Shaping a minibinder against Shewanella TonB

The starting design is a 78-residue minibinder modelled against the energy transducer TonB from Shewanella, lying with its first strand alongside a strand of the target. No binding measurements enter this account: structures and outcomes alike are computed.

Target sequence: MKLALILCAFAFAISGCQSTSPQTNAAATQYVDLTQASSQEMASYWVLKHREEPRYPVEMAKNFEAGCVKLLLAINADGKVDYVKLLQSYPQDVFDFASAEAVGKWRWTAASSNPQHQPVLTIVDLSFKTSGSRNLKQWQQHCGTAS

Starting binder sequence: MKKISEKIFFIIPELAKKLRKKFKDVIPLVRQLSENEIQVQFYSKDKKVMLAGIFKSNEELKKAFKKLEKGESVILSQ

The two are predicted to dock like this:
């Protein structure tokens, strides 16, 4: 016959009030800024899955006009583009819509080194040239000197 | 980043999300015009500009978006 009364009182009673609901603002996305990153570092987060080429504006193609657009892209956790920010274009207001329309339809796959699907900001440079473009020196001055 | 641009980033995705309920491939295009002025354009797959203007605050952008929600195309020129 054993008489052993052992009262083990484990007080897990740090009942700190859970006063915080998840404050979900689904539109408030935090982006990793990769705008100064190498292409290798960018590829460690997201790899381009589907690319649509921008349409060369018909009048610019007819006139042998070349140009470029530098865009900041916000890539979300689904590998889609949340928005496009114009950083630079030459000529101004010529290739901007064609570039944004194409890039906005691009789709990205999270790299194996980005298992959390972290959203990012990145740079995309688009060039619009034909073999007969007339303004290649001006193009080089405006488009080829991004440092 | 310019000071005003951080707050505009939070609103622009929210507004685009609302538009995507009715329209496919809505893409916001943003341009920094000055330290305090941001040009914003929303367009869809059909290359229609649904809202365009130059904004100095989130409140100005929200007011323009309310007009768009009432079925008006909102083109604000400078």
């Amino acid at each position: 016959m054993k008489l052993a009364l052992i009262l083990c009182a484990f007080a897990f009673a740090i009942s700190g009030c859970q006063s915080t609901s998840p404050q979900t603002n689904a539109a408030a996305t935090q982006y990793v800024d990769l705008t100064q990153a190498s292409s290798q570092e960018m590829a460690s987060y997201w790899v381009l899955k589907h690319r649509e080429e921008p349409r060369y504006p018909v009048e610019m193609a007819k006139n042998f006009e070349a140009g470029c657009v530098k865009l900041l892209l916000a890539i979300n956790a689904d590998g889609k583009v949340d928005y496009v920010k114009l950083l630079q274009s030459y000529p101004q207001d010529v290739f901007d819509f064609a570039s944004a329309e194409a890039v906005g339809k691009w789709r990205w796959t999270a790299a194996s080194s980005n298992p959390q699907h972290q959203p990012v900001l990145t740079i995309v440079d688009l060039s619009f040239k034909t073999s007969g473009s007339r303004n290649l020196k001006q193009w080089q001055q405006h488009c080829g000197t991004a440092s | 980043m310019k000071k005003i641009s951080e707050k505009i980033f939070f609103i622009i995705p929210e507004l685009a999300k609302k538009l995507r309920k009715k329209f496919k491939d809505v893409i916001p295009l943003v341009r920094q015009l000055s330290e305090n002025e941001i040009q914003v354009q929303f367009y869809s797959k059909d290359k229609k500009v649904m809202l365009a203007g130059i904004f100095k605050s989130n409140e100005e952008l929200k007011k323009a978006f309310k007009k768009l929600e009432k079925g008006e195309s909102v083109i604000l020129s400078q």

Backbone hydrogen bonds join binder Pro28 and Val30 to target Val84 and Leu86. On one side, the binder's first helix covers target Tyr83. On the other, binder Ile27, Leu29 and Tyr43 meet a target helix at Gly104, Ala100 and Phe97. Binder Arg31 forms salt bridges with target Asp93 and Asp96. Each round alters the working design, the best binder so far, and is judged against it. All swaps are in the binder.

Problem. Round 1 swaps Lys47 to Arg in a loop. What happens?

Solution. The swap is predicted to be harmless but no help, and is not kept. Lysine only grazes target Glu101. In a shifted pose, arginine forms a salt bridge with it and touches target Phe97, but also nears the like charge of target Arg55. Attraction and repulsion may cancel.

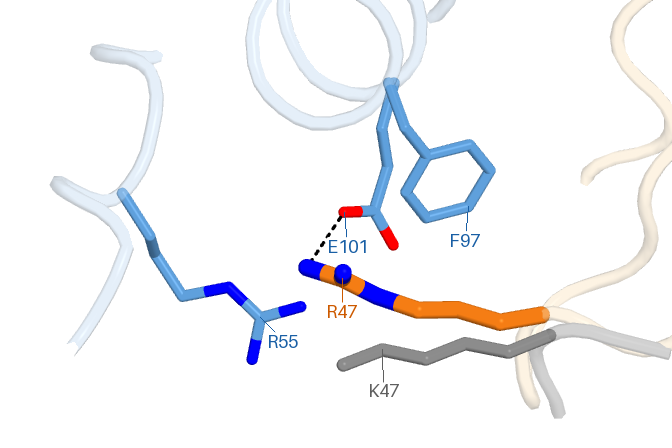
Lys47 to Arg near target Arg55, Phe97 and Glu101, with the old binder laid onto the new pose, the old side chain gray, the new one orange and target residues blue. In every panel, a dashed line is a polar contact in that particular model; a bond that most other predictions lack is treated as absent in the text.

Problem. How does Arg31 to Leu, on the first strand, fare in round 2?

Solution. The variant is a poorer predicted binder, so Arg31 stays. Arginine lies against target Leu86 and pairs with Asp93 and Asp96. With leucine, the prediction cannot place the binder reliably, so its contacts are unknown. A purely hydrophobic side chain may be ill suited to this acidic patch.

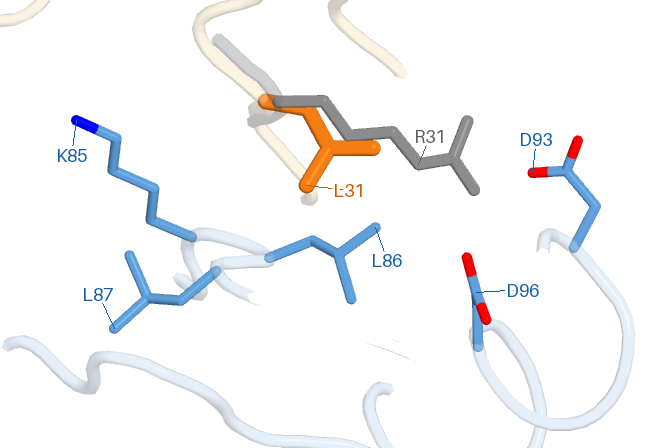
Arg31 to Leu, laid onto the earlier pose, near target Leu86, Asp93 and Asp96.

Problem. Round 3 tries Val49 to Tyr on the third strand. What is the effect?

Solution. The score is about level, and valine remains. Neither side chain touches the target consistently. Elsewhere, binder Phe10 reaches target Ala27 and binder Gln32 hydrogen-bonds to target Lys85, without net benefit.

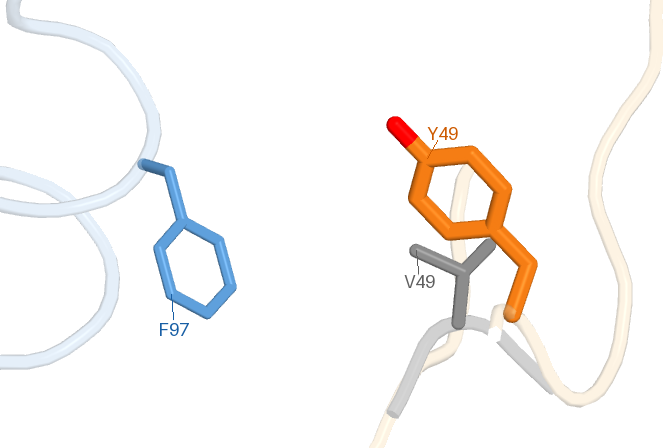
Val49 to Tyr, with target Phe97.

Problem. What follows from Phe9 to Leu, in the first helix, in round 4?

Solution. This binder is predicted to bind far more tightly and becomes the working design. Phenylalanine rests against target Tyr83 and Lys85, leucine against Tyr83 alone. Meanwhile, binder Pro28 gains contact with target Asp82, and binder Tyr43 hydrogen-bonds to target Glu101. The smaller side chain may let the whole binder seat better.

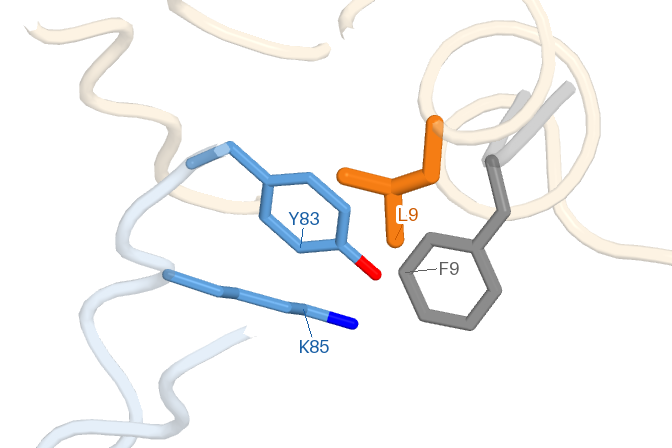
Phe9 to Leu beside target Tyr83 and Lys85.

Problem. Round 5 swaps Val30 to Thr on the first strand. How does it compare?

Solution. It comes out behind in the prediction and is dropped. Threonine keeps the backbone bonds to target Val84 and Leu86 but loses valine's contact with Lys85, and the bond from binder Tyr43 to target Glu101 disappears. The two side chains have similar shapes, so valine's fully nonpolar surface probably suits the hydrocarbon stem of that lysine better.

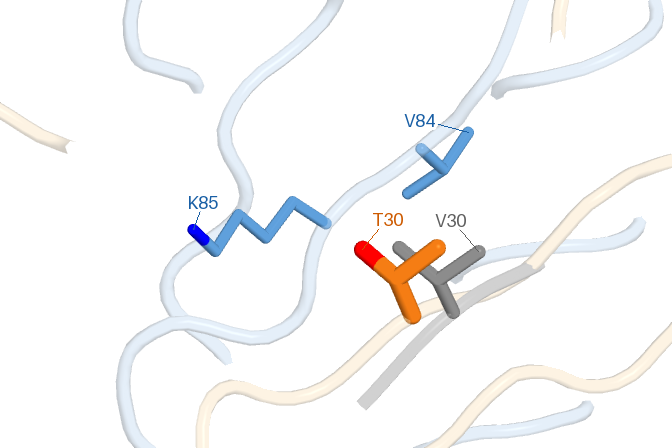
Val30 to Thr beside target Val84 and Lys85.

Problem. In round 6, the first helix receives Leu9 to Ala. What results?

Solution. The variant is far inferior by the score, and Leu9 stays. Alanine hardly reaches target Tyr83, which leucine covers, and binder Tyr43 again loses its bond to target Glu101. Together with round 4, this suggests a best size: enough hydrophobic bulk to cover the ring, but less than phenylalanine brings.

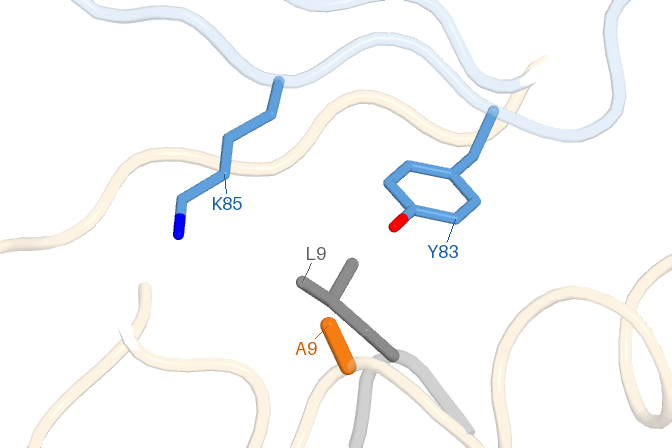
Leu9 to Ala beside target Tyr83 and Lys85.

Problem. What does Arg31 to Thr do in round 7?

Solution. Binding is predicted to be weaker, so the swap is discarded. Threonine still touches target Leu86, but the salt bridges to Asp93 and Asp96 are gone. The pose moves, and the bond between binder Tyr43 and target Glu101 is lost. Short, branched threonine may lack the reach this position needs.

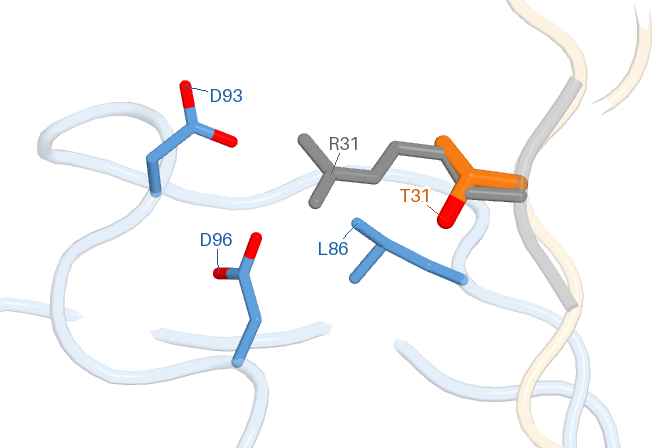
Arg31 to Thr near target Leu86, Asp93 and Asp96.

Problem. Round 8 swaps Tyr43 to Phe on the second strand. What is the outcome?

Solution. The swap is predicted to be helpful and joins Leu9 in the working design. Removing the hydroxyl ends the hydrogen bond to target Glu101, yet the ring keeps its contacts with Phe97 and Glu101 and adds Ala100. Nonpolar fit against this helix seems to matter more than that bond, whose loss in earlier rounds may have been only a symptom.

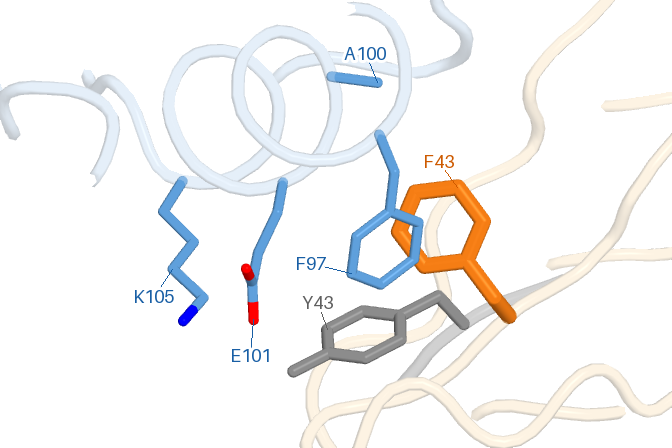
Tyr43 to Phe beside target Phe97, Ala100, Glu101 and Lys105.

Problem. How does Pro28 to Leu, on the first strand, fare in round 9?

Solution. It is inferior by the score, and proline is retained. Leucine preserves the backbone bond to target Val84 and the contact with Tyr83, but loses Asp82. New contacts appear, including a salt bridge from binder Arg20 to target Asp82, while binder Asp25 and Ile27 lose touch with target Lys105 and Gly104. Proline's rigid ring may hold this stretch in a shape that reaches the target helix.

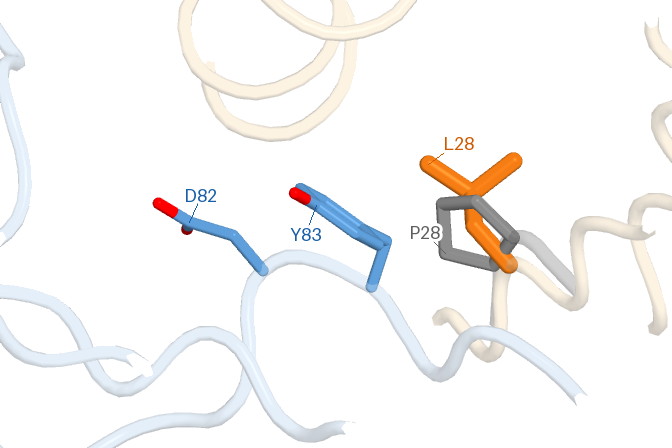
Pro28 to Leu beside target Asp82 and Tyr83.

Problem. Round 10 tries Phe10 to Ala in the first helix. What happens?

Solution. The variant comes out ahead in the prediction, and Ala10 is carried forward. Phenylalanine leans on target Ala28, whereas alanine just brushes target Ala27 and Ala28. The contacts do not explain the gain, though a bulky ring may be awkward beside this target loop.

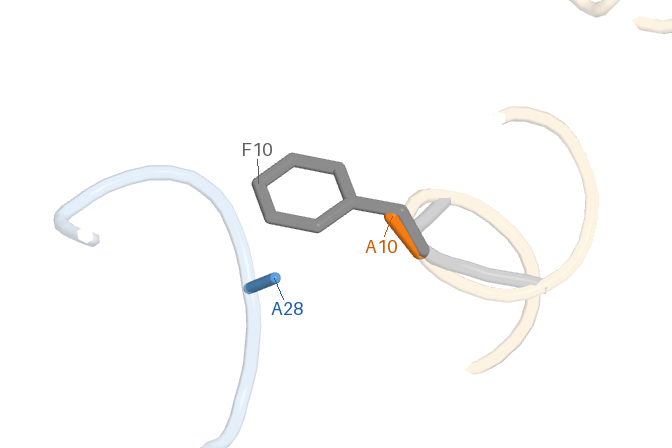
Phe10 to Ala near target Ala28, with the old binder laid onto the new pose.

Problem. What is the effect of Arg31 to Gln in round 11?

Solution. Predicted binding is about unchanged, and arginine stays. Glutamine keeps the contact with target Leu86 without the salt bridges to Asp93 and Asp96, so those appear dispensable here. Given leucine and threonine, the position may chiefly need a long side chain with a polar tip, although each was tried in a different working design.

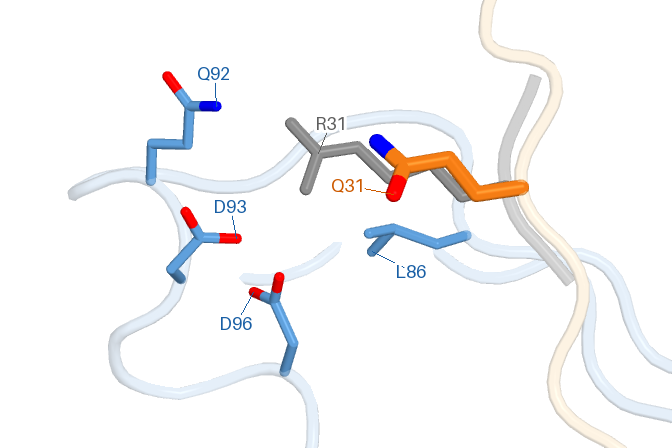
Arg31 to Gln near target Leu86, Gln92, Asp93 and Asp96.

Problem. Round 12 combines Pro13 to Lys in the first helix with Val30 to Ala and Arg31 to Lys on the first strand. How does the set fare?

Solution. This is a far poorer predicted binder, and none of the swaps is kept. Lys13 touches target Asp82, as proline does. Ala30 retains the backbone bonds but loses target Lys85. Lys31 keeps target Leu86 and the salt bridge to Asp93, but not Asp96. Binder Phe43 also slips away from target Ala100 and Glu101. The loss at position 30 echoes round 5, but no single swap can be blamed.

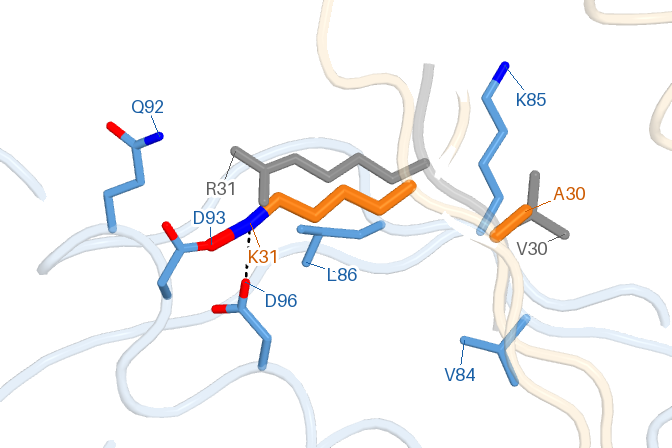
Val30 to Ala and Arg31 to Lys near target Val84, Lys85, Leu86, Asp93 and Asp96.

Problem. What follows from Ile27 to Ser, on the first strand, in round 13?

Solution. The swap is predicted to be harmful and is set aside. Isoleucine lies against target Glu101 and Gly104, while serine only skims Glu101. Glycine leaves room on a helix surface, which a bulky hydrophobic group probably fills better. A new contact between binder Gln41 and target Phe97 does not compensate.

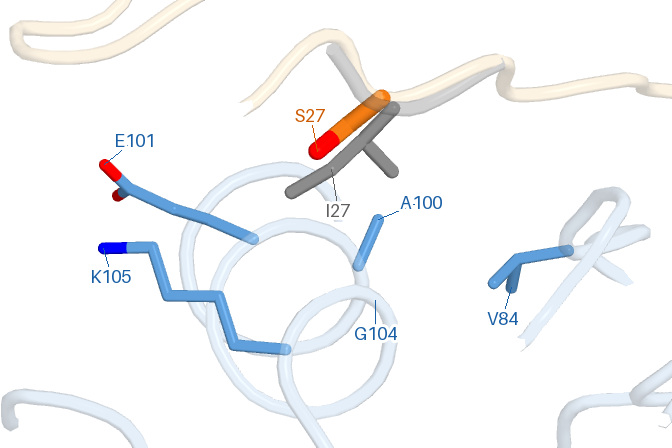
Ile27 to Ser facing target Ala100, Glu101 and Gly104.

Problem. Round 14 brings Leu15 to Met in the first helix, Gln41 to Asp on the second strand and Val49 to His on the third. What results?

Solution. The combination is superior by the score, and all three swaps enter the working design. None of the old side chains has lasting contact with the target, nor does Met15. Asp41 and His49 both reach target Phe97, as binder Leu29 now does, while binder Lys45 nears the like charge of target Arg55. Fuller enclosure of Phe97 is a plausible reason for the gain, but the credit cannot be divided.

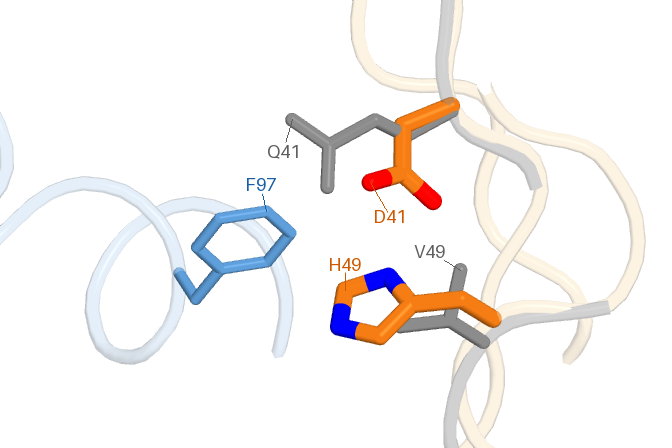
Gln41 to Asp and Val49 to His beside target Phe97.

Problem. How does Lys66 to Glu, in the second helix, compare in round 15?

Solution. The prediction puts it about even, and it is not adopted. Neither residue holds a contact with the target, which probably explains why reversing the charge matters so little.

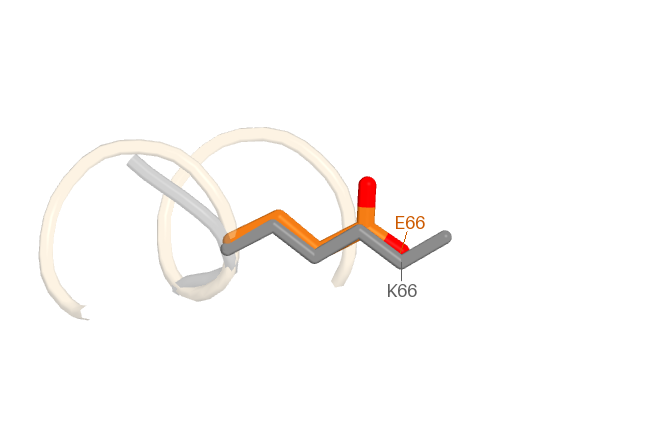
Lys66 to Glu, with no target residue close enough to be drawn.

Problem. Round 16 swaps Gln32 to Glu on the first strand. What does it do?

Solution. It is predicted to be neutral, so glutamine remains. A glancing contact with target Lys85 becomes a salt bridge. The attraction may only repay the cost of drawing both charges away from water.

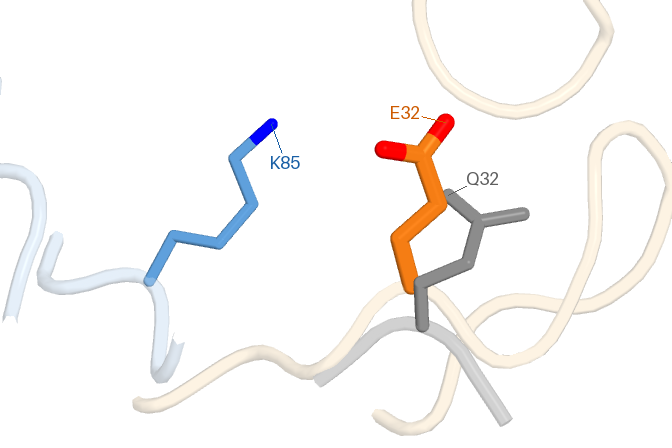
Gln32 to Glu beside target Lys85.

Problem. What happens with Phe23 to Tyr, in a loop, in round 17?

Solution. The variant scores much the same and is not kept. Neither ring engages the target steadily. Binder Lys45 no longer sits near target Arg55, but this brings no evident benefit.

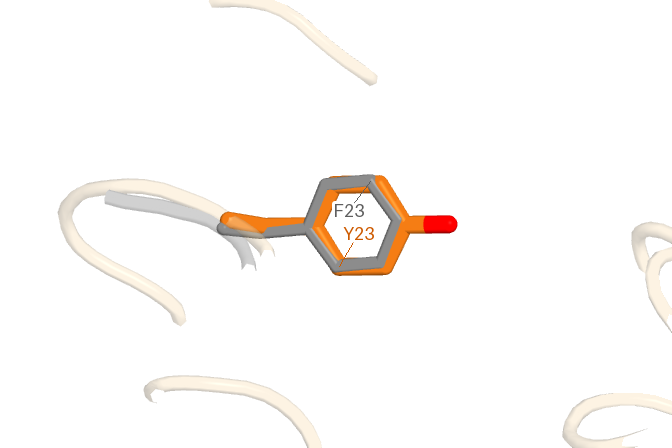
Phe23 to Tyr, with no target residue close enough to be drawn.

The best design overall comes from round 14 and carries Leu9, Ala10, Met15, Asp41, Phe43 and His49. It is a far better predicted binder than the start, with a confidently modelled interface.

Final binder sequence: MKKISEKILAIIPEMAKKLRKKFKDVIPLVRQLSENEIQVDFFSKDKKHMLAGIFKSNEELKKAFKKLEKGESVILSQ

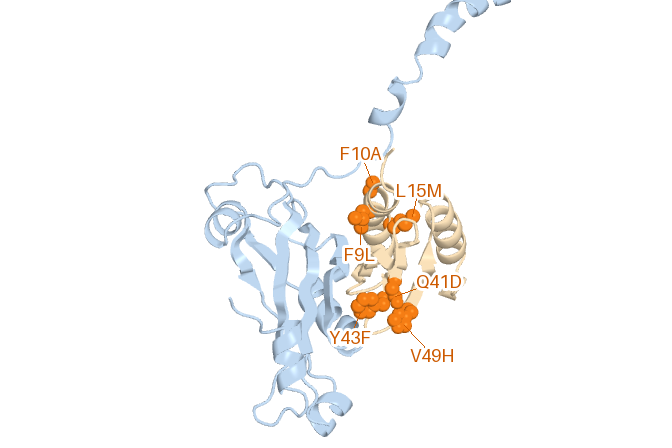
The whole final complex, with the target pale blue, the binder pale orange and side chains that differ from the start as orange spheres.

Against this target, the predictions favor backbone pairing with target Val84 and Leu86, flanked by well-fitted nonpolar side chains. On the binder's pairing strand, they favor a bulky hydrophobic residue at 27 facing target Gly104, proline at 28, valine at 30 against target Lys85, and a long, polar-tipped residue at 31, where arginine and glutamine do about equally well. Target Tyr83 is best met by leucine at binder position 9, with alanine preferred to phenylalanine at 10. The helix face around target Phe97 and Ala100 suits binder Phe43, supported by Leu29 and perhaps by Asp41 and His49, which are tested only within a group.

The predictions disfavor alanine or phenylalanine at binder position 9, serine at 27, leucine at 28, threonine at 30, and leucine or threonine at 31. Added salt bridges to target Glu101 and Lys85 bring no clear predicted gain, so fit appears to count for more than extra charge pairs.